The target is a heavy-metal-associated domain-containing protein from Bacteroidota.

Target sequence: MKKNQVITAILLLIFSSLALNAQEKNKKELQTVKFETSIDCENCVNTIMKNVPFEKGVKDVKCDLTTKEVSIKYQEDKTSPEKLKRSIEKLGYTASEIKEKKKEEGSPQGKRQ

Starting antibody Fv, numbered sequentially along each chain: VH: QVQLQESGPGLVKPSETLSLTCTVSGFSISDSDLHWVRQAPGKGLEWLGVIDSDGDDDYNTPFTSRLTISVDTSKNQFSLKLSSVTAADTAVYYCARAEPGPFYHWGQGTLVTVSS VL: EIVLTQSPDFQSVTPKEKVTITCRASQSVYDFLHWYQQKPDQSPKLLIKHASELLSGIPSRFSGSGSGTDFTLTINSLEAEDAATYYCQQRLGRIATFGQGTKLEIK

In silico complex, binder last:
């Protein structure tokens, strides 16, 4: 194996290990749930974003006005899809969990679209 | 009246661990997030991480391998530990209080110098 | 991974003139964009929250506007005490990002 190939392989291994450690420290049993909702305006999104991201166990929230979907990353030991659904409903919006079978990508690494 | 006060050693040797404490009063820590922000001399503000009173923490990506933020609610204290420091970690370190939204209250900041 | 880019980095201005500082986000932050003032050797001070909401006690010459990706901080009649560095900040959730800062000096 040529010297440059060995150095490159070692660097890739080092970067992979560092990335995995960083990801594990910030990632505590994260799950994702999607809701089909009644959001239809920027004020609806602002209301969601002022409340739901700050709920216990919530790590990320994305709203899509075109599809009316709200996607939430959360810690499964701190909250649940049922609690998150109620949180959206308390803000005045309908919410139905989108229960999709696994996409063709499978794992989070293979689910890139 | 809200108070935040940073404390800790002002001088840290390279390769050692920088350790700071933020003592808070005048607000409910259960309703607030505490953030750490630093500013190298002559540079801009750099967000480091956040923790709530339940110990749920998040870090800025470059710091995830070296930074630990913790909370002791019985003492109204939040702590920062940054390991393996270099001169690039010389900065004023601030703690800041937030609710949903911006950082309403900041400590005075404490300068930490990393030098041999 | 939201990046905030402020413009300009530095501006030397005459008292009583209007000053405009912009902040551009790499993706929509809706109205979750906040402005801070930092004077030399002081902690940052919150001026404007949610793009346009002026905090109590902040002079009315300060105003903010914008939503989505493009935001503006305006000082309508600059005072000498407004010489400082100004930062925009986004906070869509637990993670925060600051712009690189805009330094204002008085001529």

All structures and effects of sequence changes described here come from computational prediction, not from measurement.

Round 1 makes the light-chain change R94S, which is predicted to be deleterious. In the parent, the best design so far, this CDR-L3 arginine lies close to target K59. Removing one of two neighbouring positive charges might be expected to relieve repulsion, yet the serine variant cannot be placed reliably on the target. The contacts do not explain the loss.

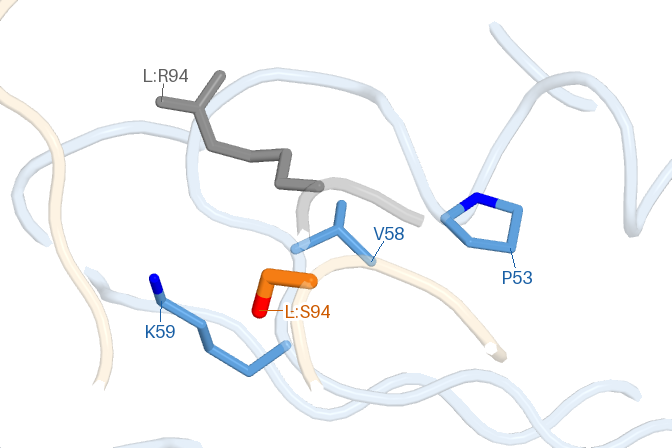
Light-chain R94S, with the old side chain in gray, the new one in orange, and target P53, V58 and K59 in blue. Dashes in these pictures mark polar contacts in a single prediction; some don't hold up in repeat predictions, and the text doesn't count them.

Round 2 tests heavy-chain Y59R, and the variant ranks about level with the parent. The CDR-H2 tyrosine rests against target K25 and makes a backbone hydrogen bond to target N26, whereas arginine finds no lasting partner. The pose shifts, and heavy-chain D56 loses its salt bridge to target K78. These contacts appear dispensable, but with nothing gained the parent stays.

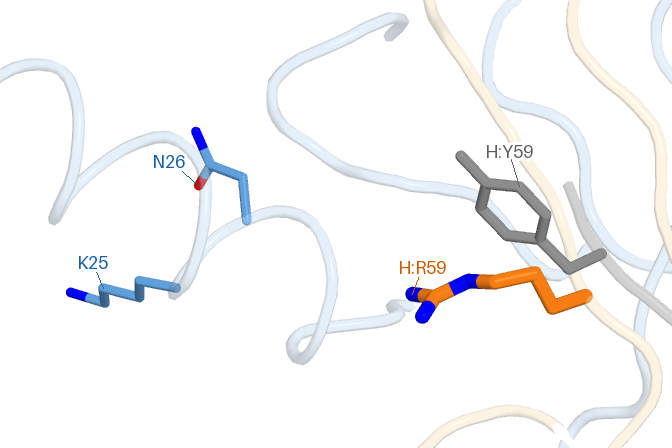
Heavy-chain Y59R beside target K25 and N26.

In round 3, light-chain R91Y/G93P/R94D scores below the parent. Within CDR-L3, R91 grazes target F54, and G93 grazes target P53 and F54. Aspartate at position 94 could in principle pair with target K59, but no dependable binding mode emerges. Proline may restrict the loop, although its effect cannot be separated from the loss of the arginines.

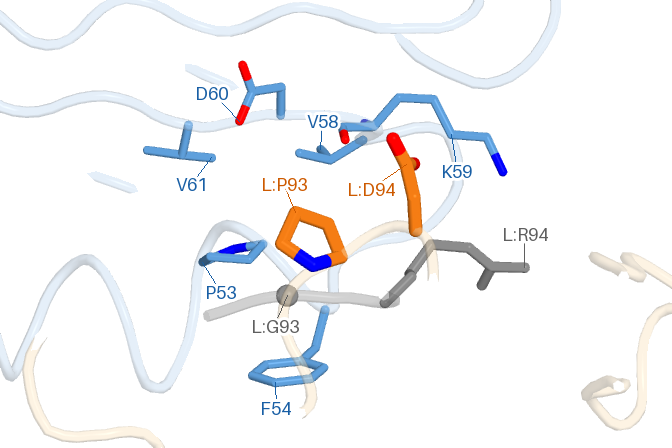
Light-chain G93P and R94D near target P53, F54 and V58 to V61.

Round 4 introduces light-chain F32W, and the modelled interface deteriorates. The CDR-L1 phenylalanine lies against M49 and K50 on a target helix, where methionine and the hydrocarbon stem of lysine offer a nonpolar surface. With tryptophan the antibody's placement becomes uncertain, suggesting that the larger ring system does not fit there.

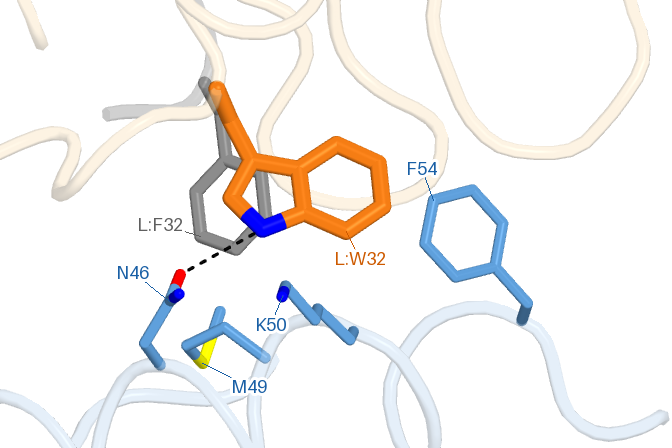
Light-chain F32W with target N46, M49, K50 and F54.

Round 5 combines light-chain L92Y/G93S/R94S and ranks far lower than the parent. The leucine that contacts target M49 becomes a bulkier, more polar tyrosine, the adjacent glycine gains a side chain, and the complex is no longer well defined. R94S is already unfavorable alone, so the steeper fall suggests a further cost from one or both of its companions.

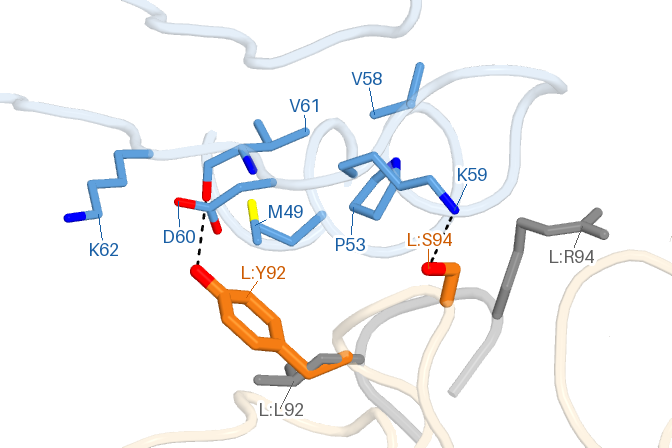
Light-chain L92Y and R94S with target M49, P53 and V58 to K62.

Round 6 joins heavy-chain G55A/G101R to light-chain F32W, and predicted affinity is lower. In the parent, heavy-chain G55 in CDR-H2 has no stable target contact, and G101 in CDR-H3 only brushes target F54. The variant yields no trustworthy pose. F32W could account for the decline by itself, so little can be concluded about either glycine.

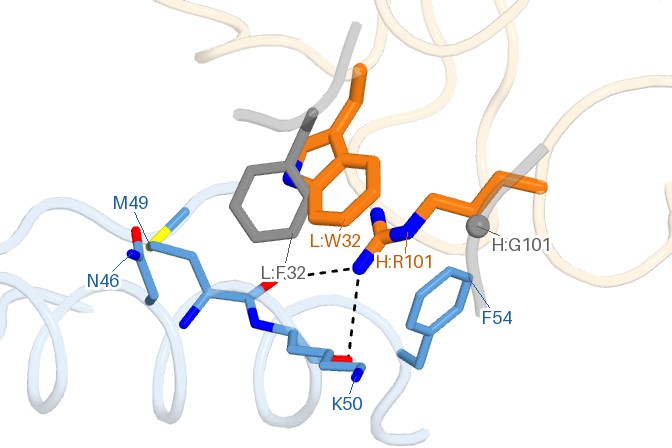
Light-chain F32W and heavy-chain G101R near target N46, M49, K50 and F54.

In round 7, heavy-chain E99L/P100I with light-chain R91L is predicted to be deleterious. Heavy-chain P100 in CDR-H3 sits against target F54, light-chain R91 just reaches the same ring, and heavy-chain E99 has no consistent target partner. Aliphatic side chains seem reasonable around a phenylalanine, but this set leaves the binding mode unresolved, and no single change can be blamed.

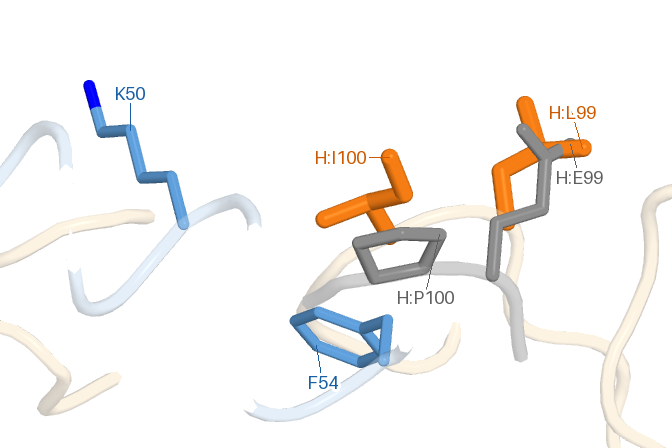
Heavy-chain P100I and E99L with target K50 and F54.

Round 8 makes heavy-chain D57L, which ranks lower. This CDR-H2 aspartate has only marginal contact with target K59, yet the leucine variant lacks a reliable orientation. Neighbouring heavy-chain D54, D56 and D58 pair with target K56, K78 and K59, respectively, so D57 may support the charge or shape of an acidic loop facing a basic surface.

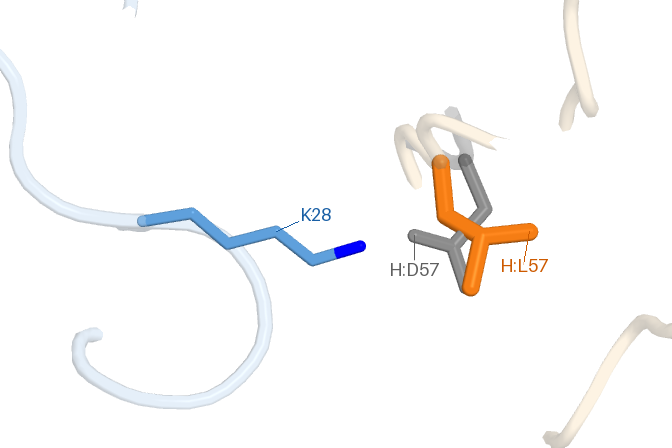
Heavy-chain D57L laid onto the parent's pose, with target K28.

With light-chain G93F in round 9, the design scores below the parent, which is still the starting antibody. Glycine makes only glancing contact with target P53 and F54, and the phenylalanine variant cannot be positioned with confidence. A large, rigid ring may be the wrong shape for the space beside these residues.

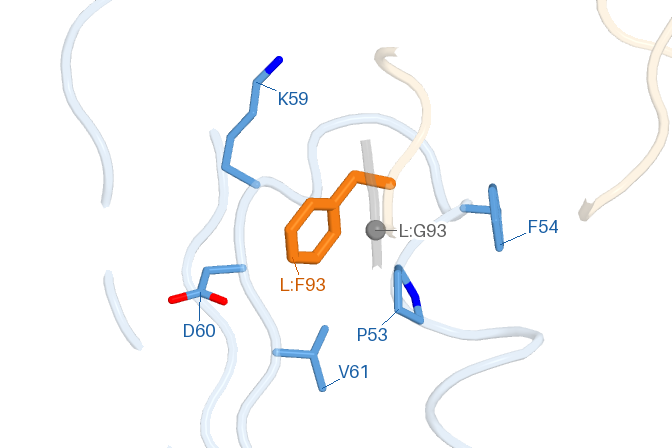
Light-chain G93F with target P53, F54, K59, D60 and V61.

Round 10 tests heavy-chain P100R, which is predicted to be beneficial. Arginine preserves the contact that proline makes with target F54 and adds a hydrogen bond to target N51. Its long stem and polar tip plausibly suit a site where an aromatic ring lies next to hydrogen-bonding groups. This variant becomes the parent.

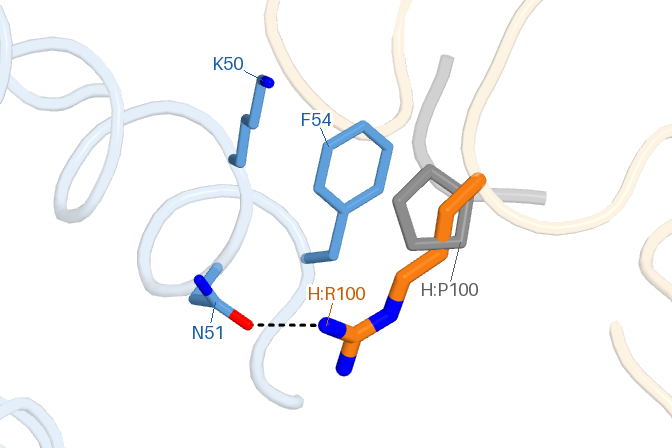
Heavy-chain P100R with target K50, N51 and F54.

In round 11, light-chain Q27Y is predicted to be neutral. The CDR-L1 glutamine scarcely reaches target K62, and tyrosine holds no steady contact. Elsewhere, heavy-chain Y59 and framework T64 settle against target K25 and N26, respectively, without a clear benefit. Light-chain position 27 appears peripheral, and the change is not kept.

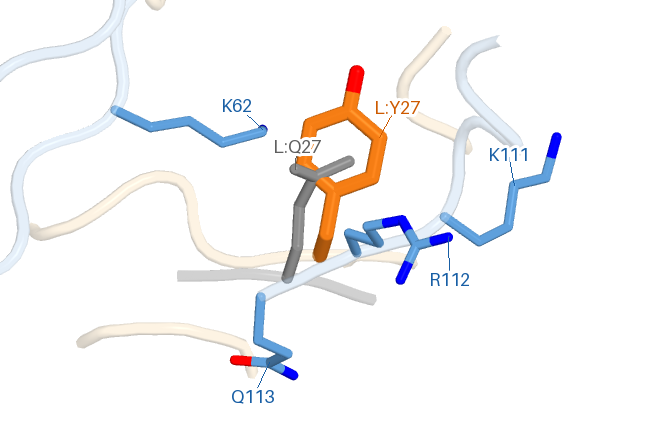
Light-chain Q27Y with target K62, K111, R112 and Q113.

Round 12 combines heavy-chain D54N/R100S with light-chain F32W, and the modelled interface deteriorates sharply. Asparagine lacks the charge with which D54 pairs with target K56, and serine lacks the reach of R100 toward target N51 and F54. Tryptophan is already unfavorable alone. No convincing complex is predicted, and all three changes may contribute.

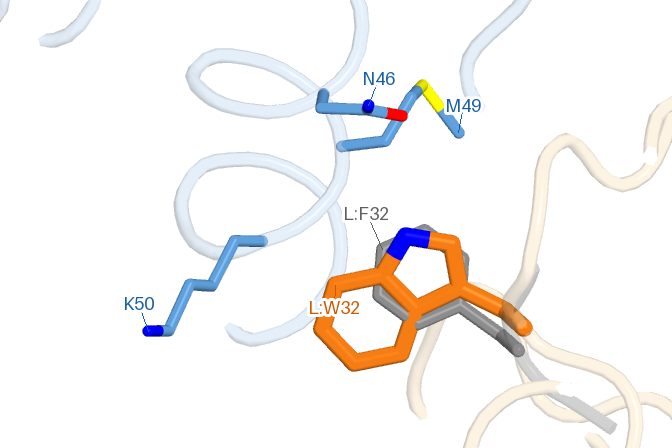
Light-chain F32W beside target N46, M49 and K50.

Round 13 introduces light-chain D31V, and the variant ranks higher. Both aspartate and valine only skim target N46, but neighbouring light-chain F32 now rests against that residue, while light-chain L92 loses contact with target M49. The benefit may therefore be indirect, with the uncharged valine altering how CDR-L1 meets the helix. D31V is carried forward.

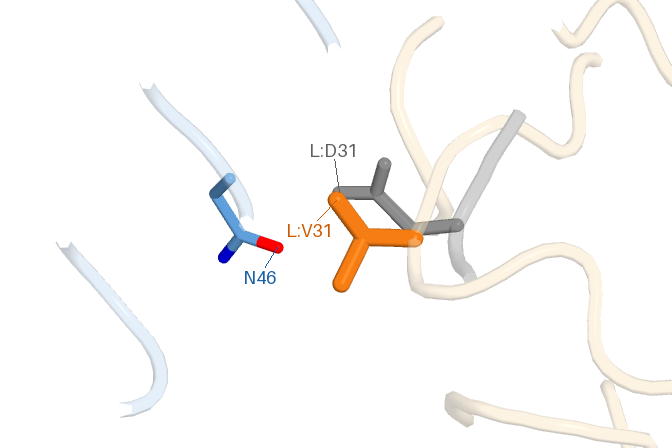
Light-chain D31V next to target N46.

In round 14, heavy-chain D56P/R100T with light-chain G93L scores far below the parent. Proline still touches target K78 but cannot form the aspartate's salt bridge. Threonine retains contact with target F54 but gives up the hydrogen bond to target N51 and a salt bridge that R100 makes to target E55 in the current parent. The pose shifts, with the new leucine against target P53, K59 and D60 and light-chain H50 against target K50. The lost polar interactions may outweigh this added packing, although the changes are not tested separately.

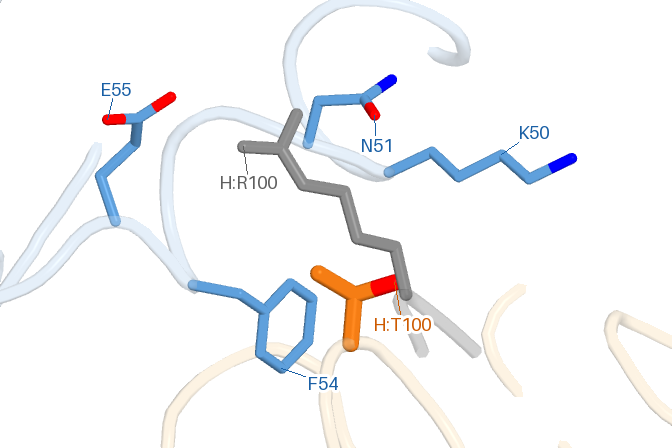
Heavy-chain R100T with target K50, N51, F54 and E55.

Round 15 makes light-chain G93I, and predicted affinity is higher. Isoleucine turns the glycine's faint contact with target P53 into direct packing. Light-chain L92 regains target M49, while in CDR-L2, H50 leans on target K50 and E53 forms a salt bridge with it. Light-chain Y30 loses a hydrogen bond to the backbone of target C63. Glycine is evidently not required here, and a branched aliphatic group may fit better than the ring of round 9, though the parents differ. G93I is retained.

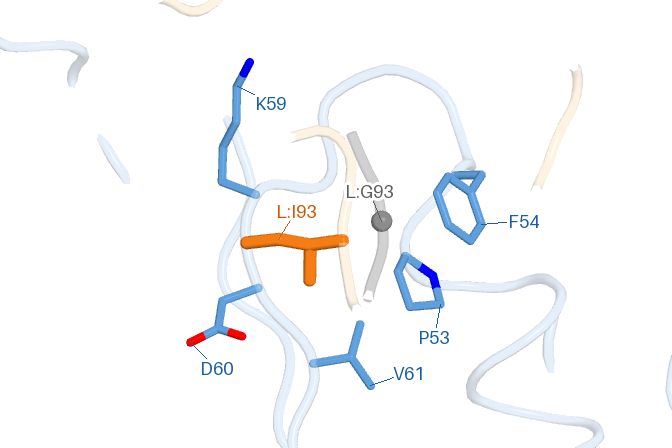
Light-chain G93I with target P53, F54, K59, D60 and V61.

In round 16, light-chain R91E is predicted to be strongly deleterious. The parent's arginine lies against target F54, which glutamate hardly reaches. Heavy-chain R100 also loses its salt bridge to target E55, and new contacts from light-chain I93 to target D60 and V61 do not compensate. The shorter, acidic side chain may both uncover the ring and disturb the local charge balance. The parent is unchanged.

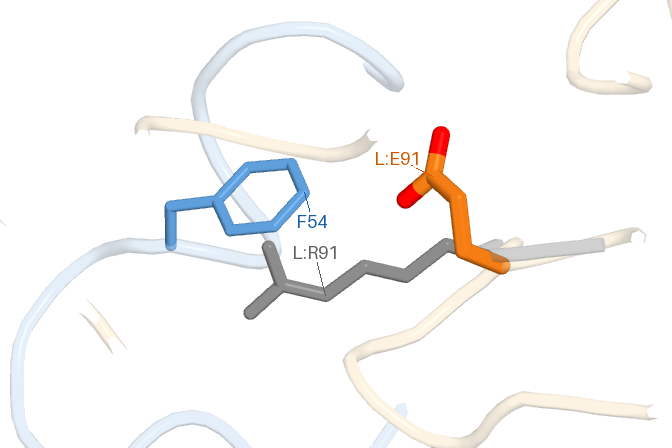
Light-chain R91E beside target F54.

Round 17 tests heavy-chain Y59Q, which scores about the same as the parent and is not adopted. Glutamine gives up the tyrosine's packing against target K25 and establishes nothing stable in its place. Together with round 2, this suggests that the aromatic contact contributes little.

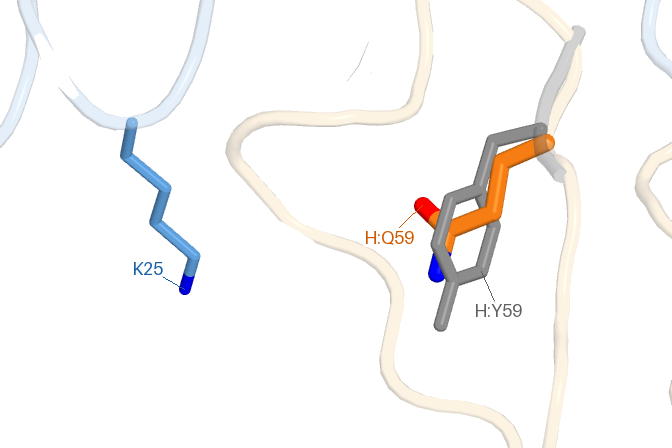
Heavy-chain Y59Q beside target K25.

Round 18 combines light-chain Y30W/F32M/I93V, and the modelled interface improves. Tryptophan covers target V45 and M49, as tyrosine does. Methionine keeps the contacts with target M49 and K50 but not N46, and valine touches target D60 as well as P53. Heavy-chain R100 packs against target N51 in place of its earlier hydrogen bond. A broader ring at position 30 beside a flexible chain at 32 may match the helix better, but the credit belongs to the set, and all three changes are kept.

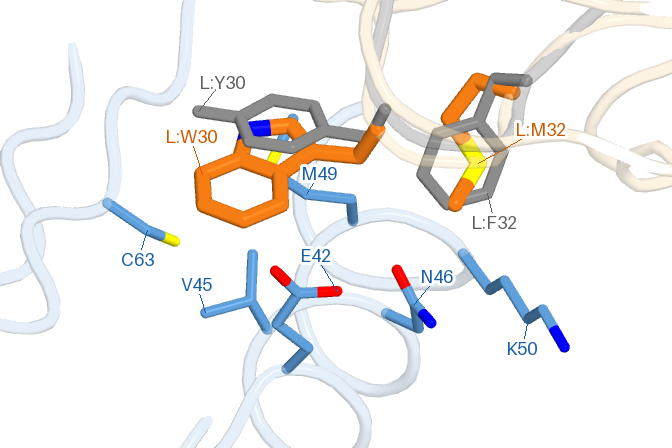
Light-chain Y30W and F32M with target E42, V45, N46, M49, K50 and C63.

The round 18 variant is the best design overall, with predicted affinity far higher than at the start. It carries heavy-chain P100R and light-chain Y30W/D31V/F32M/G93V, and its interface is modelled with confidence.

Final sequence: VH: QVQLQESGPGLVKPSETLSLTCTVSGFSISDSDLHWVRQAPGKGLEWLGVIDSDGDDDYNTPFTSRLTISVDTSKNQFSLKLSSVTAADTAVYYCARAERGPFYHWGQGTLVTVSS VL: EIVLTQSPDFQSVTPKEKVTITCRASQSVWVMLHWYQQKPDQSPKLLIKHASELLSGIPSRFSGSGSGTDFTLTINSLEAEDAATYYCQQRLVRIATFGQGTKLEIK

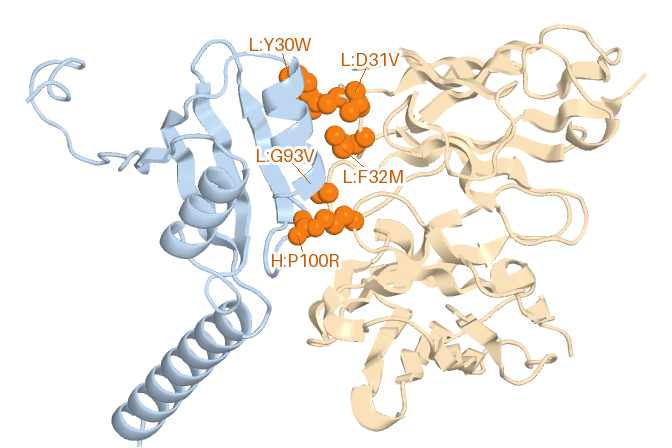
The final complex, with the target in pale blue, the antibody in pale orange, and side chains that differ from the start as orange spheres.

Against this target, the predictions favor a binder that matches three surfaces. The first is the target helix bearing V45, N46, M49 and K50, which takes mostly nonpolar light-chain residues: an aromatic ring at 30, valine at 31, methionine or phenylalanine at 32, and leucine at 92. Light-chain H50 and E53 add packing and a complementary charge at target K50.

The second is the target stretch from N51 to E55, where long, basic side chains are favored. In the final model, heavy-chain R100 packs against target N51 and F54, hydrogen-bonds to the N51 backbone and pairs with E55, while light-chain R91 also covers F54. Nearby, target P53 suits isoleucine or valine at light-chain 93. The third surface is basic and meets the acidic CDR-H2, with heavy-chain D52 and D54 bridging to target K56, and heavy-chain D56 and D58 to target K59.

In the light chain, the predictions disfavor tryptophan at 32, glutamate at 91, phenylalanine at 93 and serine at 94, even though R94 remains near a like charge. In the heavy chain, they disfavor leucine at 57 and combinations that shorten R100 while removing a CDR-H2 aspartate. The changes tried at heavy-chain 59 and light-chain 27 offer no predicted gain.